# Designing a minibinder against ThiS

The target is thiamine biosynthesis protein ThiS from Ornatilinea apprima.

Target sequence: MIEFLGVARNVTGIRKFPIKVSEQATYHDVTRLLSEMYPTLVGEVIHESGDTFIESNVISRNGQQMIRSEQFHQQPADGDLLLVMSILAGG

Starting binder: PNDDLPETEADRKRRKKAIKFLKTALRILLATKAILKAKGNKNENIAILLNFLIQYTKNLLKYTQAGHRDHAGFVGDLIYMMKILARMIKADQ

Backbone model:
Amino acid sequence: MIEFLGVARNVTGIRKFPIKVSEQATYHDVTRLLSEMYPTLVGEVIHESGDTFIESNVISRNGQQMIRSEQFHQQPADGDLLLVMSILAGG
Amino acid sequence: PNDDLPETEADRKRRKKAIKFLKTALRILLATKAILKAKGNKNENIAILLNFLIQYTKNLLKYTQAGHRDHAGFVGDLIYMMKILARMIKADQ
């Protein structure tokens, strides 16, 4: 389950939706899927590479753990709520 | 005449109210940071979210002061995320 907060919600118009990824999927893989589903996130929330977030943006796992780009090699668990927290950037 | 008002007095009042709220929210977040520092906070997840919210609020304040009409959605997101921060801090006690 994905929830968009901030710029991600504003540019997509979507707040919350389910996704399917493999059991071995990392946060990089989740980010790649999001960049494919919502190309408007690239350059705003997702790095131009498509596989990591722009440094000031973060993911919260279940509102309990904060995941930054350095940890994107880690894997979410099945049933996790991933909160995409995105900050207004200069244009 | 039946013209739509440009930025009406009601629109300006809503924007001014949002600015006041954001200034208050920023003061609360900065005070929270100082309190956690004084207590020797070791929870990195709290620190990361708190620092994010401070910057988010600063940027949103500038955005709202510039007159952007879509500030309300970002304010709602801020409130939601501040509730998450509060739950993290409570759980850490």

Every structure and every effect on binding here is a computational prediction, not a measurement.

## Mutant 1

Q: Binder Asn45 lies against target Gln65 and hydrogen-bonds to the Met66 backbone. Is N45I worth keeping?

A: No, predicted binding declines. Ile45 touches only Met66, and neighbouring binder residues lose packing. Isoleucine's side chain cannot hydrogen-bond, which probably explains the cost.

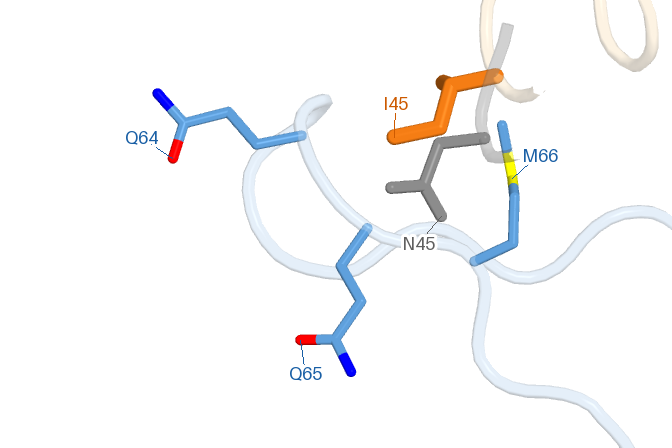
N45I beside target Gln65 and Met66, with the old side chain gray, the new one orange and target residues blue. The close-ups each come from a single predicted structure, whose polar contacts are dashed; the description keeps to bonds found in a majority of the models.

## Mutant 2

Q: Binder Phe74 nestles among target Gly6, Val7, Asn10 and Leu88. What is the effect of F74W?

A: Unfavourable: modelled binding suffers. Trp74 keeps the same partners, but binder Asp77 stops packing against target Arg9. The larger ring may crowd the site.

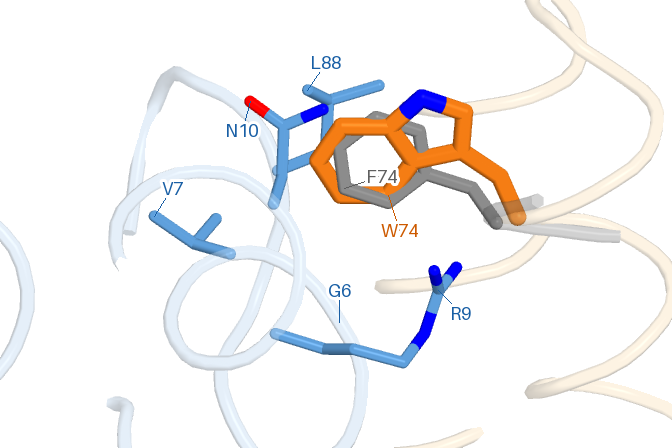
F74W among target Gly6, Val7, Asn10 and Leu88.

## Mutant 3

Q: Binder Leu50 has no lasting target contact, Asn59 hydrogen-bonds to the target's Leu88 backbone, and Tyr80 touches target Glu3 and Leu5, hydrogen-bonding to Glu3. Which way does binding move with L50V, N59R and Y80R?

A: Upward, by prediction, making this the running best. Arg59 keeps the backbone bond while reaching along target Ile87, Leu88 and Gly90. Arg80 forms a salt bridge with Glu3, and Val50 stays out of contact. Arginine's reach and charge plausibly help, though no substitution is tested alone.

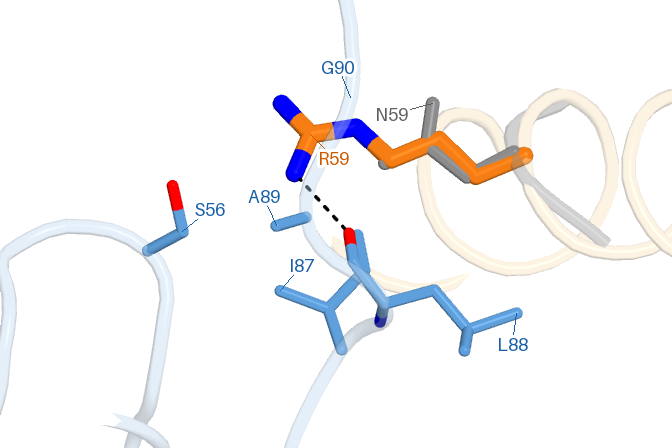
N59R beside target Ile87, Leu88 and Gly90.

## Mutant 4

Q: Binder Arg59 holds the target's tail, Asp70 hydrogen-bonds to target Asn10, and Met88 meets target Gly63, Gln64 and Met66. How do R59K, D70L and M88Q affect binding strength?

A: Predicted strength decreases. Lys59 only grazes the tail, Leu70 loses the Asn10 bond, and Gln88 trades packing for a bond to the Gly63 backbone. Any of these could contribute.

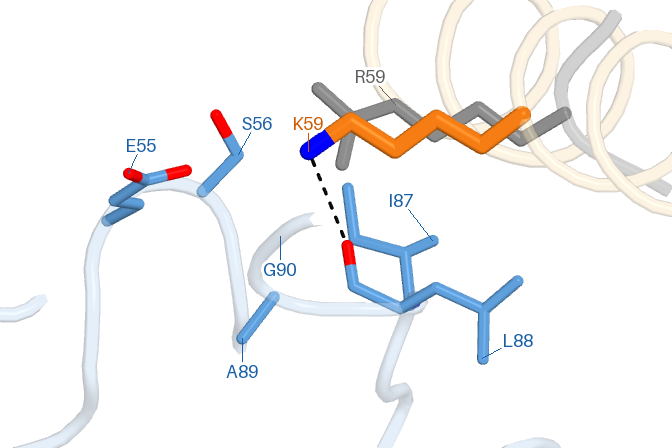
R59K near target Ile87, Leu88 and Ala89.

## Mutant 5

Q: Binder Tyr56 and Tyr63 rest on target Ile87 and Leu88, respectively. Binder Asp77 hydrogen-bonds to the target's Gly6 backbone and forms salt bridges with Arg9 and Arg15. Are Y56L, Y63D and D77W worth adopting?

A: No, predicted binding falls sharply. The binder cannot be placed reliably, so new contacts are unknown. Removing the acid that pairs with the arginines is a plausible cause, as is losing the rings.

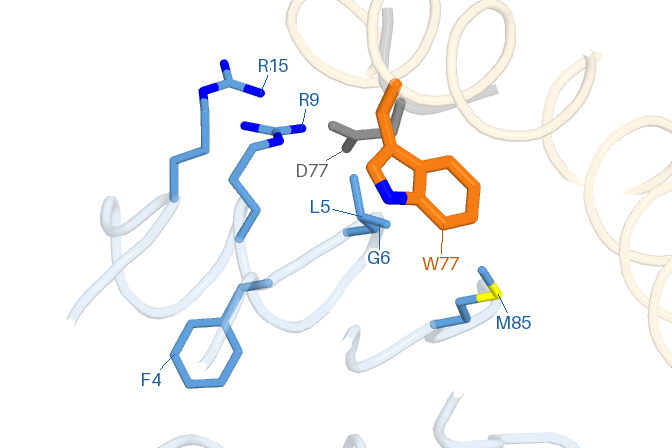
D77W, overlaid on the earlier design's pose, near target Gly6, Arg9 and Arg15.

## Mutant 6

Q: Binder Asn45 bonds to the target's Met66 backbone, Tyr63 touches target Leu88, and the Gly73 backbone bonds to target Arg9. How would you characterise N45D, Y63M and G73N?

A: As unfavourable for computed binding. All these contacts survive, so they do not explain the result. Elsewhere, binder Asp70 and Asp77 lose their links to target Asn10 and Arg15, perhaps through a small shift.

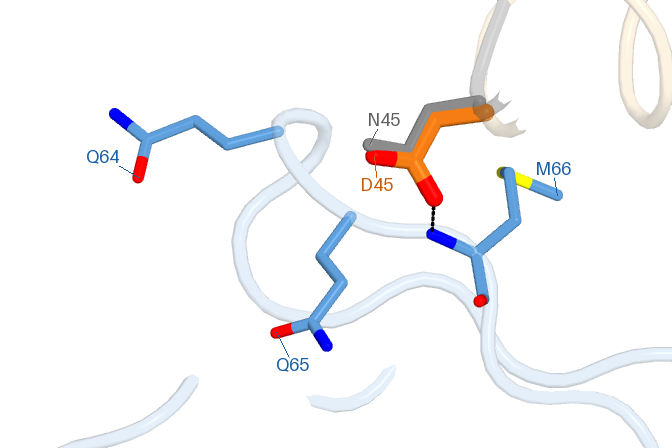
N45D beside target Gln65 and Met66.

## Mutant 7

Q: Binder Arg59 lines the target's tail, Phe74 sits between target Val7 and Leu88, and Arg80 pairs with target Glu3. In which direction do R59K, F74Y and R80Y move binding?

A: Downward, in the prediction. Tyr74 adds a hydrogen bond to target Asn10, but Lys59 loses the backbone bond and Tyr80 replaces the salt bridge with a hydrogen bond. The losses may outweigh the gain.

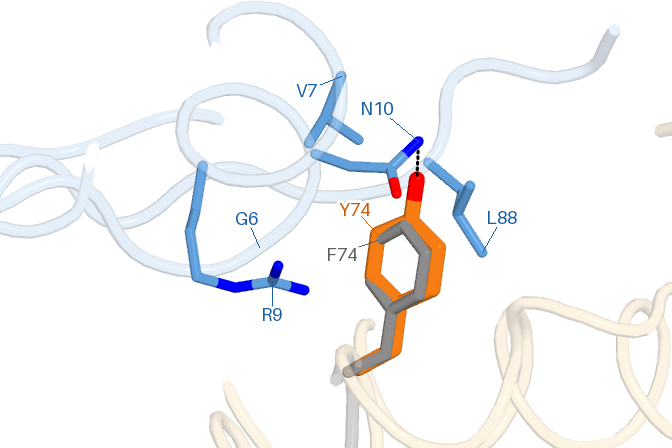
F74Y among target Gly6, Val7, Asn10 and Leu88.

## Mutant 8

Q: Binder Glu44 forms a salt bridge with target Arg68, and Ile84 touches target Gly63 and Leu83. What is the impact of E44D and I84V?

A: Expected binding strength is essentially unaffected, and the running best stands. The shorter side chains lose Arg68 and Leu83, suggesting that those contacts matter little.

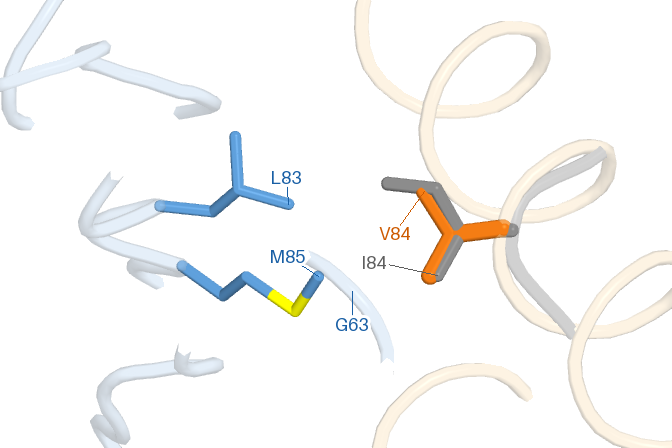
I84V near target Gly63 and Leu83.

## Mutant 9

Q: Binder Ile28 makes no stable target contact, and Gln55 just brushes target Ile87. Should I28T and Q55L be kept?

A: Yes, predicted binding improves, giving a new running best. Leu55 packs against Ile87, and binder Phe52 gains target Ser56, while Thr28 remains off the interface. Leucine probably suits the nonpolar Ile87, although Thr28 could contribute indirectly.

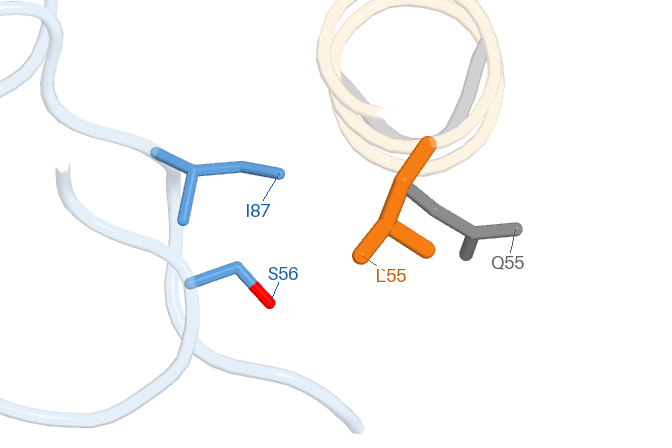
Q55L near target Ser56 and Ile87.

## Mutant 10

Q: Binder Phe52 spans target Ser56, Val58, Met85, Ser86 and Ile87. Binder Tyr56 touches Ile87, and Arg80 pairs with target Glu3. What effect do F52L, Y56F and R80M have?

A: Modelled binding suffers. Phe56 gains target Gly6, but Leu52 loses Val58 and Ser86, and Met80 retains only Leu5. Reduced coverage and the missing charge are both plausible causes.

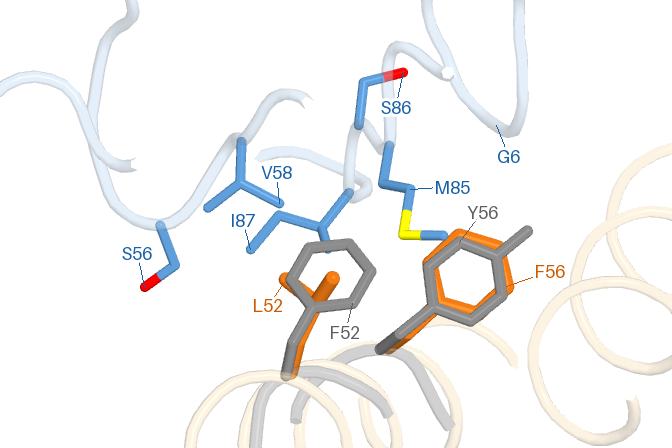
F52L and Y56F near target Val58, Met85, Ser86 and Ile87.

## Mutant 11

Q: Binder Tyr63 and Phe74 both touch target Leu88, with Phe74 also meeting Gly6, Val7 and Asn10. Where does binding go with Y63F and F74I?

A: Steeply downward, by prediction. Phe63 keeps Leu88, but Ile74 reaches only Asn10. A branched side chain probably cannot fill the ring's space, though Y63F may share the blame.

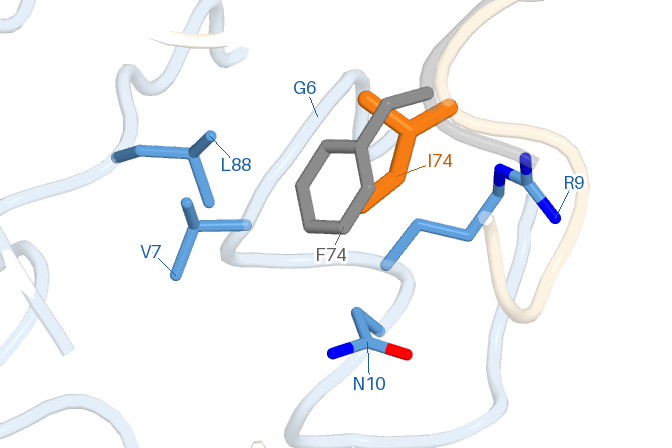
F74I near target Gly6, Val7, Asn10 and Leu88.

## Mutant 12

Q: Binder Phe74 bridges target Gly6, Val7 and Asn10 to Leu88. How does F74K alone affect binding strength?

A: Predicted strength decreases greatly. Lys74 touches only Leu88, and binder Arg59 and Asp70 also lose contacts. The site seems to need a compact ring, which a flexible, charged chain cannot replace.

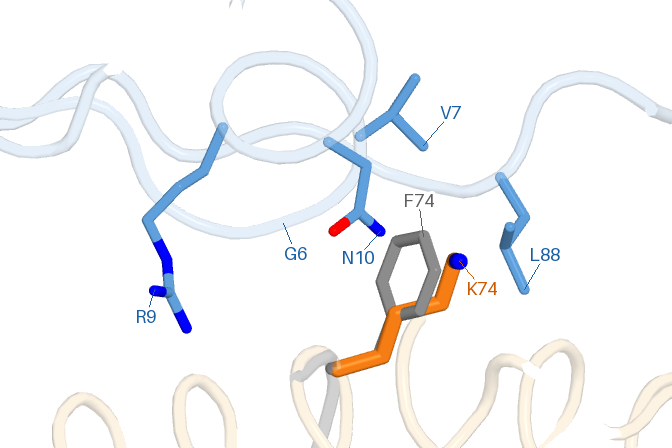
F74K near target Gly6, Val7, Asn10 and Leu88.

## Mutant 13

Q: Binder Asp4 has no persistent target contact, Leu55 rests on target Ile87, and Arg80 pairs with target Glu3. Are D4S, L55Q and R80Y worth keeping?

A: No, computed binding declines. Ser4 makes no lasting contact, Gln55 hardly reaches Ile87, and Tyr80 loses the salt bridge. This supports leucine and arginine here without separating their contributions.

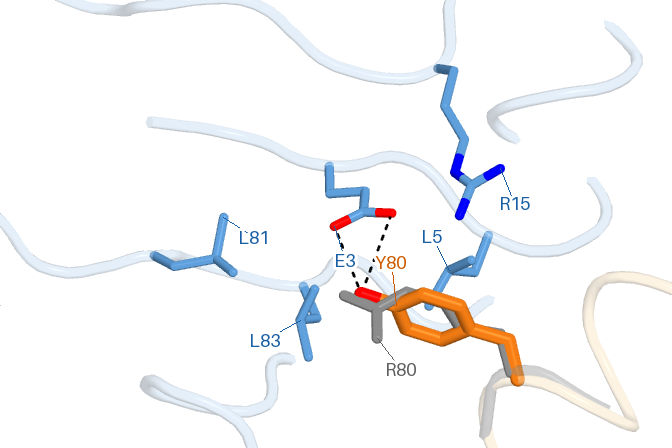
R80Y beside target Glu3 and Leu5.

## Mutant 14

Q: Binder Leu55 and Tyr56 touch target Ile87, while Asp77 engages target Leu5, Gly6, Arg9 and Arg15. How would you characterise L55I, Y56Q and D77K?

A: As strongly unfavourable for predicted binding. No dependable bound arrangement emerges. Lysine might repel the arginines, but, as in mutant 5, Tyr56 changes too, so Asp77 cannot be singled out.

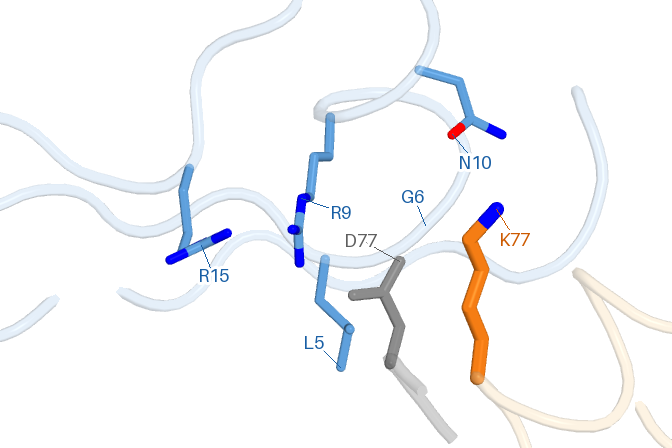
D77K near target Gly6, Arg9 and Arg15.

## Mutant 15

Q: Binder Met81 lies against target Leu5 and Met85. Which way does M81W move binding?

A: Far downward, in the model. Trp81 keeps both partners, but binder Leu49 loses Met85, and Phe52 loses target Ser56 and Val58. The bulky ring probably pushes the neighbouring helix away from the target.

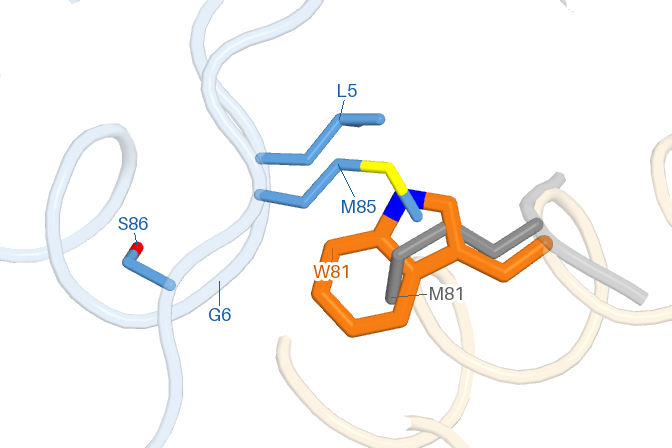
M81W beside target Leu5 and Met85.

## Mutant 16

Q: Binder Pro1 has no regular contact with the target. What is the impact of P1S?

A: Predicted binding strength increases, and this becomes the running best. Ser1 is also off the interface, so contacts do not explain the gain.

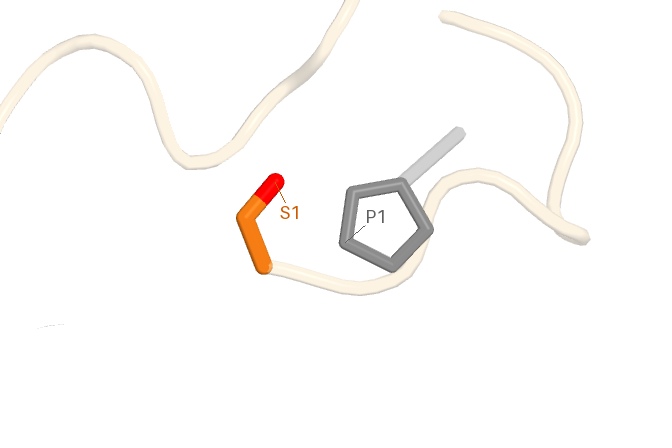
P1S, with the old binder overlaid on the new pose and no target residue near enough to draw.

## What this target wants

The overall best is mutant 16, which carries P1S, I28T, L50V, Q55L, N59R and Y80R. Its interface is confidently modelled, and it is predicted to bind far better than the starting binder.

Final binder: SNDDLPETEADRKRRKKAIKFLKTALRTLLATKAILKAKGNKNENIAILVNFLILYTKRLLKYTQAGHRDHAGFVGDLIRMMKILARMIKADQ

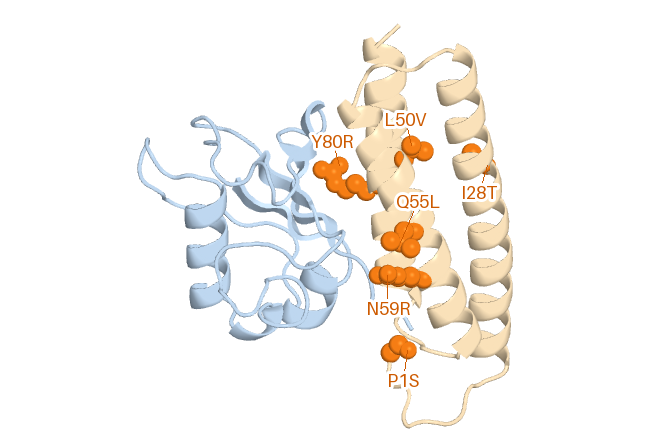
The final complex, with the target pale blue, the binder pale orange and side chains that differ from the start as orange spheres.

The predictions favor a closely fitted nonpolar centre on the binder's second and third helices. The clearest preferences are phenylalanine at binder position 74, between target Val7 and Leu88, and flexible methionine at 81, against target Leu5 and Met85. Combined substitutions also suggest keeping binder Phe52, Leu55 and Tyr56 around target Ile87.

Around that centre, they favor matched polar partners: binder Asn45 and Arg59 for the target's Met66 and Leu88 backbones, Asp77 for its Arg9 and Arg15, and Arg80 for its Glu3. Of these, only position 45 is tested alone. Binder positions 44 and 84 appear to tolerate shorter side chains.

The predictions argue against extra bulk at binder positions 74 and 81, losing the ring at 74, and removing the hydrogen bond at 45. Less directly, they discourage giving up the acid at 77 or the arginines at 59 and 80.